Designing a minibinder against a bacterial four helix bundle protein

The target is a bacterial four helix bundle protein: MTEGNKSKPITSFKDLVIWKTGKELAADIYRITQSFPQEERFGLTDQMRRTSVSIPSNIAEGFNRKYSTDYKKFLYMALGFCGELDTQLEIALMLRLTNPAQIQKVVEKISHESGMLRKLLEKIEASIKERKGLKQKTSFEAPGASPDQT

The starting binder is: ELYLMAVYFLQDPDGNEFLVFIYQDDDGDYGARVMPVDPDTKVSYIATNVTRNSDGSFTYTAKEVDEEDLRRRR

Predicted complex (target, then binder):
Amino acid sequence: MTEGNKSKPITSFKDLVIWKTGKELAADIYRITQSFPQEERFGLTDQMRRTSVSIPSNIAEGFNRKYSTDYKKFLYMALGFCGELDTQLEIALMLRLTNPAQIQKVVEKISHESGMLRKLLEKIEASIKERKGLKQKTSFEAPGASPDQT
Amino acid sequence: ELYLMAVYFLQDPDGNEFLVFIYQDDDGDYGARVMPVDPDTKVSYIATNVTRNSDGSFTYTAKEVDEEDLRRRR
């Protein structure tokens, strides 16, 4: 229940665009693989579905970790699964299990998801490097920073 | 939907280290999440009064909170 307080902290991964996009991507993969031949049931159909579910699952797992170092690790795993899924789609195309028209939007969604994950990870990595370069700042102040602090 | 805008480093007076993630929602309002960097940290913060400056950076107020209160906000 959220009454009269518009400055609530962010406490749920379900509001994150990267998680919502990953969830939608998994649903898209289930739809695409539904038409795969039965002999792929324990092959690419199973592998692609597992990979696609792992993307939002790792985002959620990392978000629920207390420490940013753990969050970073799970985000890298989600990014890795994006690359794995992209590869599996290429193989499915090569084997003619699907076609470019059926997967065009999914390919774009994987690219978008990967881009968002990379940008988040880049900002995390930059903040960690800035921390090591800014050891000289030892007193607490109300935070406020320009984009160019280095 | 929440869109990532920035990630900042924050160190409190006792030397505890945090990352602050700034997001914008669909209404254009800003929010933040504060995560300790590593396991030695026993204090928790939320960020309030998140505003965007004319140079594109963000200003926020870090407020110490009880971990029990933070869990109840989930």

All structures and outcomes below are computational predictions, and none has been tested experimentally.

1. The first design makes the binder mutations Phe9Tyr and Arg33Gln. Phe9, on strand 1, rests against target Arg131, while Arg33, on strand 3, contacts target Phe63 and hydrogen-bonds to its backbone. Once both are made, the predicted interaction is undermined. The new side chains keep the same neighbours, but the hydrogen bond disappears, perhaps because glutamine is too short. The starting binder remains the parent sequence, on which new mutations are made.

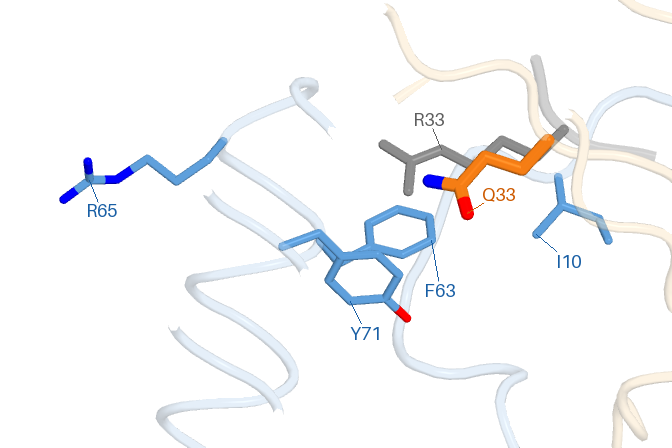
Arg33Gln is shown with the old side chain gray, the new one orange, and target Ile10, Phe63, Arg65 and Tyr71 blue. Throughout, dashed lines are the polar contacts of just the one model drawn; only those that persist from model to model count as bonds in the text.

2. Tyr23Asp replaces a strand 2 ring lying against target Ile10 and Leu16, and Arg33Tyr replaces the partner of target Phe63. Given these mutations, predicted binding drops sharply. The binder docks differently, with Asp23 salt-bridged to target Arg131 and Tyr33 against target Ile124 and Ser127. The original arrangement probably depends on one or both old side chains.

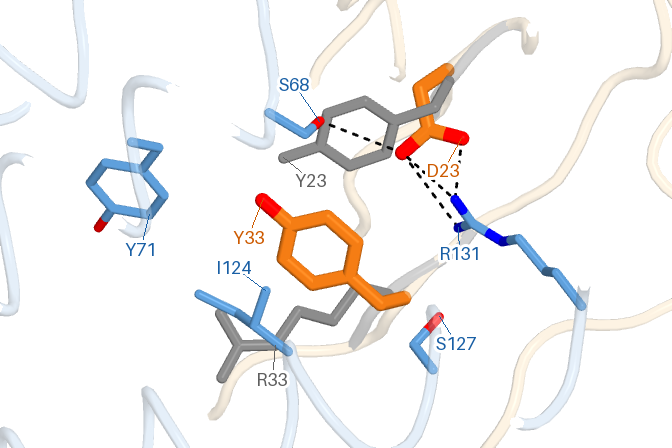
Arg33Tyr and Tyr23Asp appear near target Ile124, Ser127 and Arg131, with the old binder overlaid on the new pose.

3. Tyr3Glu alters a strand 1 contact with target Val17, and Glu67Gln alters a helix residue salt-bridged to target Lys66. Basically, the pair pushes predicted binding downward. Both new residues only graze their partners. Glutamate is a poor match for valine and glutamine has no charge to offer lysine, so either could be responsible.

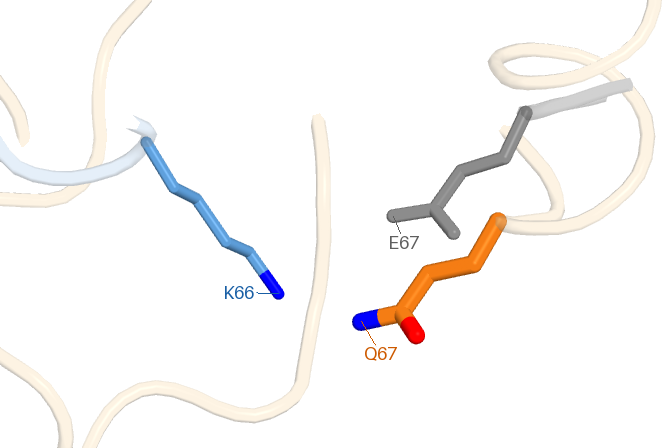
Glu67Gln is shown beside target Lys66.

4. Asp12Met changes a strand 1 neighbour of target Phe140, while Ile46Leu changes a strand 4 residue with no lasting target contact. If the binder undergoes both, its complex is expected to form less readily. Met12 fails to hold the contact, and the bridge from binder Glu67 to target Lys66 also goes. Methionine may fit poorly here, although position 46 could act through the fold.

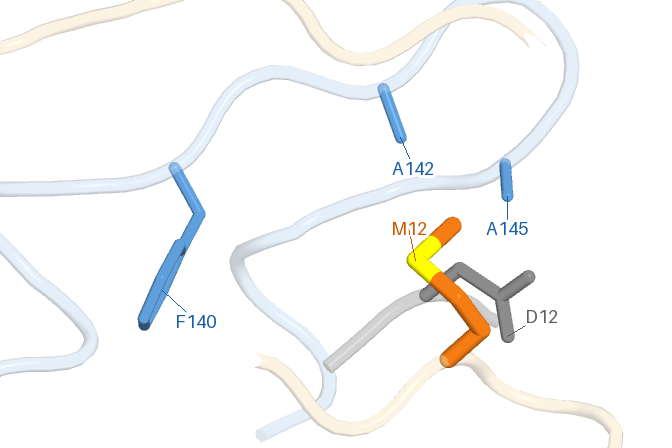
Asp12Met is shown with target Phe140, Ala142 and Ala145.

5. Tyr23Val and Glu67Tyr revisit the ring against target Ile10 and Leu16 and the acid paired with target Lys66. The change seems to hurt predicted binding. Val23 reaches only Ile10, and binder Leu2 also loses Leu16. The new tyrosine lies against Lys66 without a salt bridge. Thinner hydrophobic cover and lost charge pairing are both plausible causes.

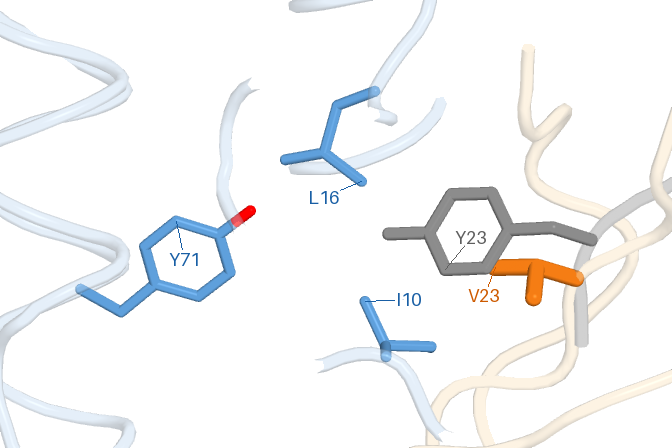
Tyr23Val appears with target Ile10, Leu16 and Tyr71.

6. Leu4Val and Phe9Ile both fall on strand 1, where Leu4 meets target Leu120 and Lys123 and Phe9 meets target Arg131. Once they are made, the modelled interaction is roughly preserved. Val4 retains Leu120, Ile9 retains Arg131, and binder Asp29 gains a salt bridge to target Lys8. Smaller hydrophobic residues seem adequate here, but the parent sequence stays unchanged.

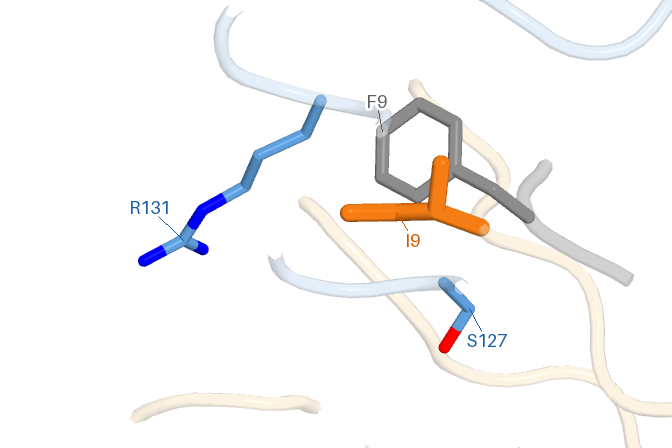
Phe9Ile is shown with target Ser127 and Arg131.

7. Tyr3Gln replaces the ring on target Val17. Pro36Arg replaces a strand 3 residue that touches target Lys66 and Tyr67 and shares a backbone hydrogen bond with target Ser68. Given both, computed binding drops. Arg36 keeps the bond but brings positive charge near Lys66, which probably repels it. Gln3, like glutamate earlier, hardly reaches Val17.

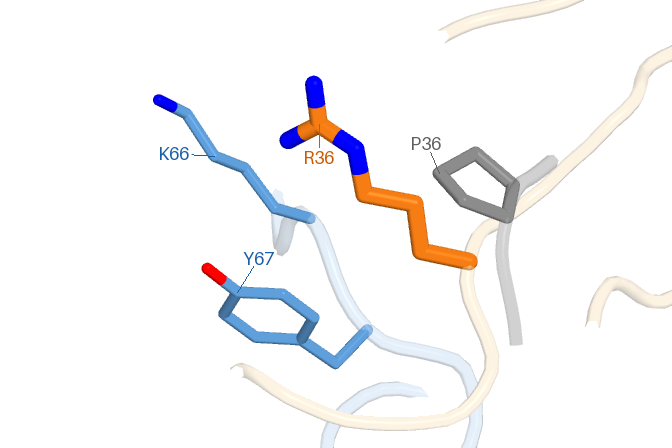
Pro36Arg appears beside target Lys66 and Tyr67.

8. Asp12Glu lengthens the acid beside target Phe140, and Val37Ile enlarges a loop residue whose backbone bonds to target Thr69. Basically, predicted binding goes nowhere, and neither mutation is kept. Glu12 still meets Phe140, while Ile37 adds a backbone hydrogen bond to Thr69. Both preserve the original chemistry, which likely explains the tolerance.

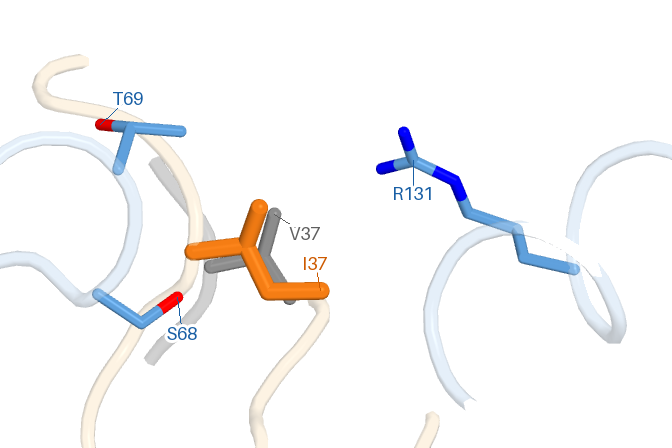
Val37Ile is shown with target Ser68, Thr69 and Arg131.

9. Ala6Asp changes a strand 1 residue that just brushes target Lys123, and Lys63Arg changes a strand 6 residue with no stable target partner. If the binder undergoes both, the complex is predicted to form more readily. Asp6 forms a salt bridge to Lys123, Arg63 to target Asp148, and binder Glu1 to target Lys20, although binder Leu4 loses Lys123. Better charge matching is the likely reason. This design becomes the parent sequence.

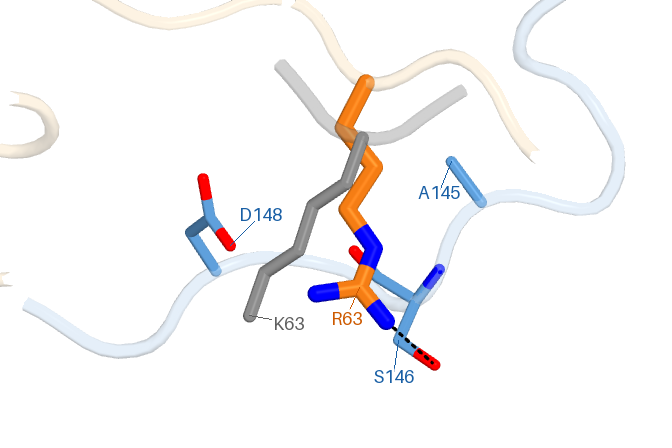
Lys63Arg appears with target Ala145, Ser146 and Asp148.

10. Pro36Val and Val37Leu alter adjacent residues running along target Lys66 to Thr69. The change seems to do little to predicted binding and is not kept. Val36 loses Lys66 but adds a backbone hydrogen bond to target Ser68, while Leu37 exchanges the bonds to Thr69 for contact with target Ile128. Gains and losses may cancel.

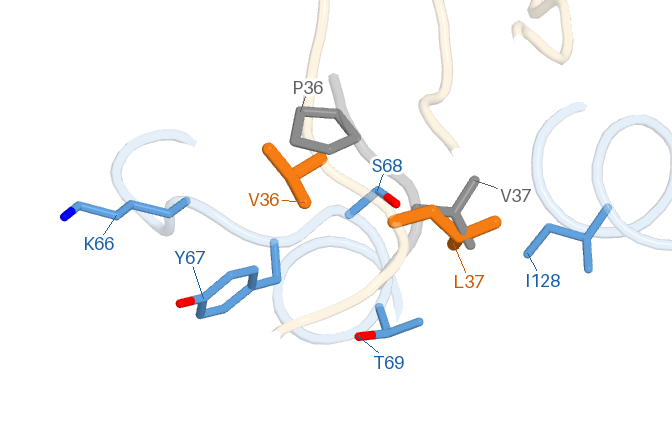
Pro36Val and Val37Leu are shown with target Lys66 to Thr69 and Ile128.

11. Glu17Asp shortens a strand 2 acid bridged to target Arg131, and Tyr60Phe alters a strand 6 ring with no settled target contact. Once both are made, the predicted interaction stays close to that of the parent sequence, which is retained. Asp17 loses its bridge, as does binder Glu1. Possibly in compensation, binder Phe60 and Leu10 meet target Thr138, and binder Asp27 pairs with target Lys8.

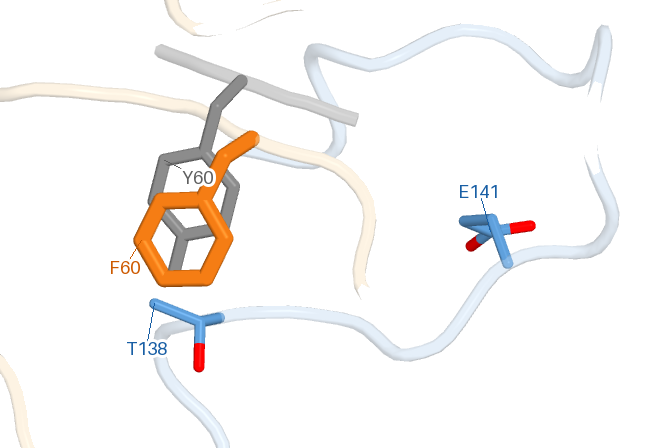
Tyr60Phe appears with target Thr138 and Glu141.

12. Asp6Ala restores alanine at the position bridged to target Lys123, and Asp27Lys reverses a loop charge with no persistent target partner. Given these mutations, expected binding drops. Ala6 hardly reaches Lys123, and Lys27 finds no partner. Binder Leu4 regains Lys123, but binder Glu1 and Pro13 lose their bridge to target Lys20 and contact with target Phe140, respectively. This suggests that Asp6 is useful, though the charge reversal may also matter.

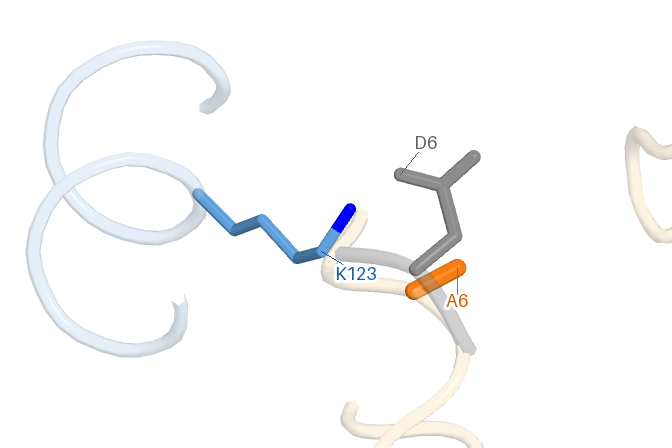
Asp6Ala is shown beside target Lys123.

13. Asp29Glu lengthens a strand 3 acid that skims target Asn5 and Lys6, and Pro39Glu replaces a loop residue resting on target Tyr67. Basically, the pair pushes predicted binding upward. Neither glutamate makes much contact, but binder Phe21 now meets target Ser68, and binder Pro36 and Val37 gain backbone hydrogen bonds to it. Removing proline may let the loop settle more closely. Both mutations enter the parent sequence.

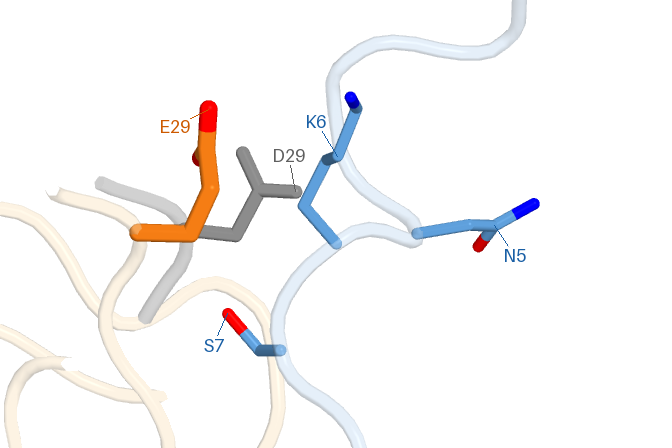
Asp29Glu appears with target Asn5, Lys6 and Ser7.

14. Phe9His changes a residue that contacts target Arg131 and pairs with the backbone of target Lys132. Val37Ile changes one bonded to target Ser68 and Thr69. With both, the complex is expected to form about as readily, and neither is kept. His9 retains Arg131 while its backbone bonds to target Ser127 and Gly133, and Ile37 retains both partners. Reliance on backbone bonds may make these positions tolerant.

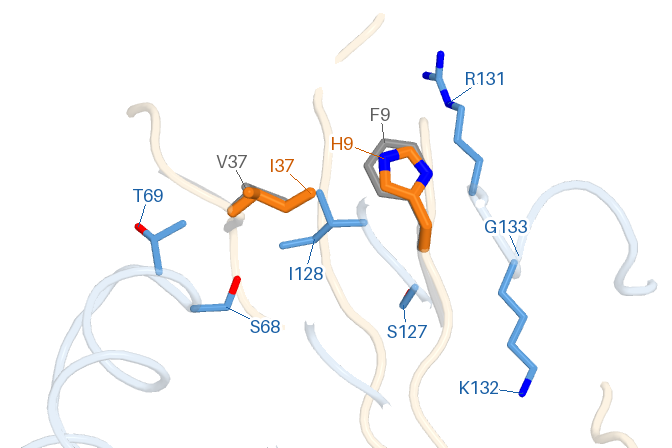
Phe9His and Val37Ile are shown with target Ser68, Thr69, Ser127 and Arg131 to Gly133.

15. Asp12Leu replaces the acid beside target Phe140, and Tyr30Thr replaces a strand 3 ring lightly touching target Lys6 to Lys8. The change seems to hurt predicted binding badly. Leu12 still meets Phe140 and Thr30 remains peripheral, so local contacts explain little. Elsewhere, binder Asp40 loses its bonds to target Lys66 and Tyr67, and binder Phe21 leaves target Ser68, suggesting an indirect effect on the fit.

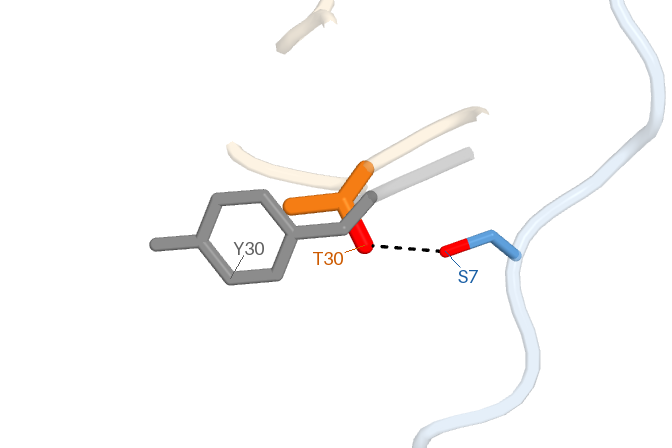
Tyr30Thr appears beside target Ser7.

16. Met5Leu alters a strand 1 residue grazing target Lys123, and Leu19Trp enlarges a strand 2 residue seated against target Ser68 and Ile128. Once both are made, the modelled interaction is severely undermined. Trp19 additionally reaches target Thr69, Lys72 and Ile124, yet binder Asp6 loses its salt bridge and binder Met35 leaves target Tyr67. The bulky ring may wedge the surfaces apart, so touching more residues need not help.

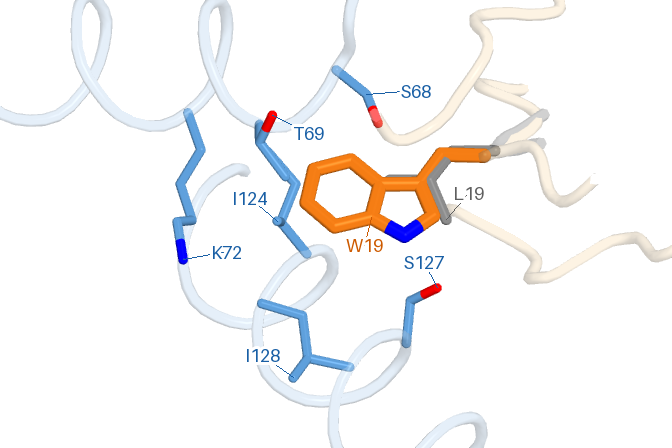
Leu19Trp is shown with target Ser68, Thr69, Lys72, Ile124 and Ile128.

17. Glu1Met changes the terminal residue lying on target Val17 and Lys20, and Val37Lys changes the loop residue bonded to target Ser68 and Thr69. Given both, predicted binding rises. Met1 extends its contacts to target Asp15 and Leu16, Lys37 preserves the backbone bonds, and binder Asp40 adds one to target Tyr67. Methionine plausibly covers the hydrophobic patch better, though its effect cannot be separated from the lysine's. Both mutations are kept.

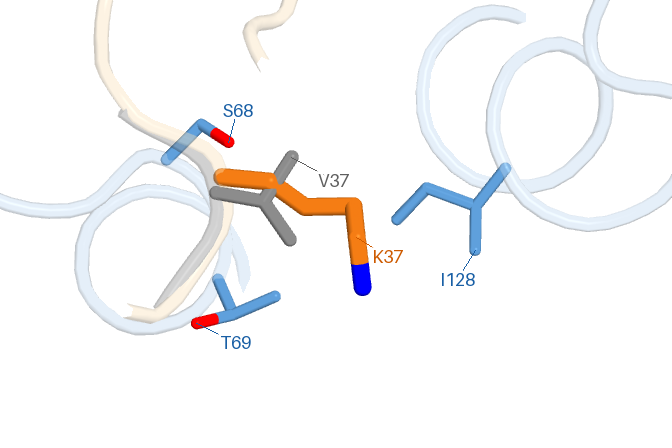
Val37Lys appears with target Ser68, Thr69 and Ile128.

The best design overall carries Glu1Met, Ala6Asp, Asp29Glu, Val37Lys, Pro39Glu and Lys63Arg, and is predicted to bind far better than the start, with a confidently modelled interface: MLYLMDVYFLQDPDGNEFLVFIYQDDDGEYGARVMPKDEDTKVSYIATNVTRNSDGSFTYTAREVDEEDLRRRR

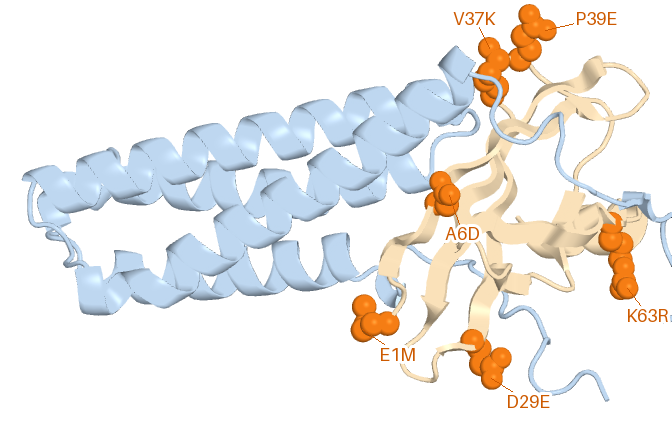
The final complex shows the target in pale blue, the binder in pale orange, and side chains that differ from the start as orange spheres.

Because mutations come in pairs, the preferences of single positions are inferences. The predictions favor hydrophobic cover of target Ile10, Leu16 and Val17 by binder Met1, Leu2, Tyr3 and Tyr23. They also favor a nonpolar face, made of binder Leu4, Val7, Leu19, Phe21 and Met35, against target Tyr71, Leu120, Ile124 and Ile128.

Around these patches, the favored designs place an acid at binder position 6 for target Lys123, arginine at 33 for the backbone of target Phe63, and an acid at 12 beside target Phe140. Binder positions 36 and 37 hold target Ser68 and Thr69 through the backbone, as 62 and 64 hold target Ser139 and Glu141. Binder positions 9 and 37 accept several side chains.

The predictions argue against trimming the binder's tyrosines at 3, 23 or 30, replacing its Arg33, or putting a hydrophobic residue at 12 or tryptophan at 19. Near target Lys66, they favor keeping the binder's acids at 40 and 67 and avoiding positive charge at 36.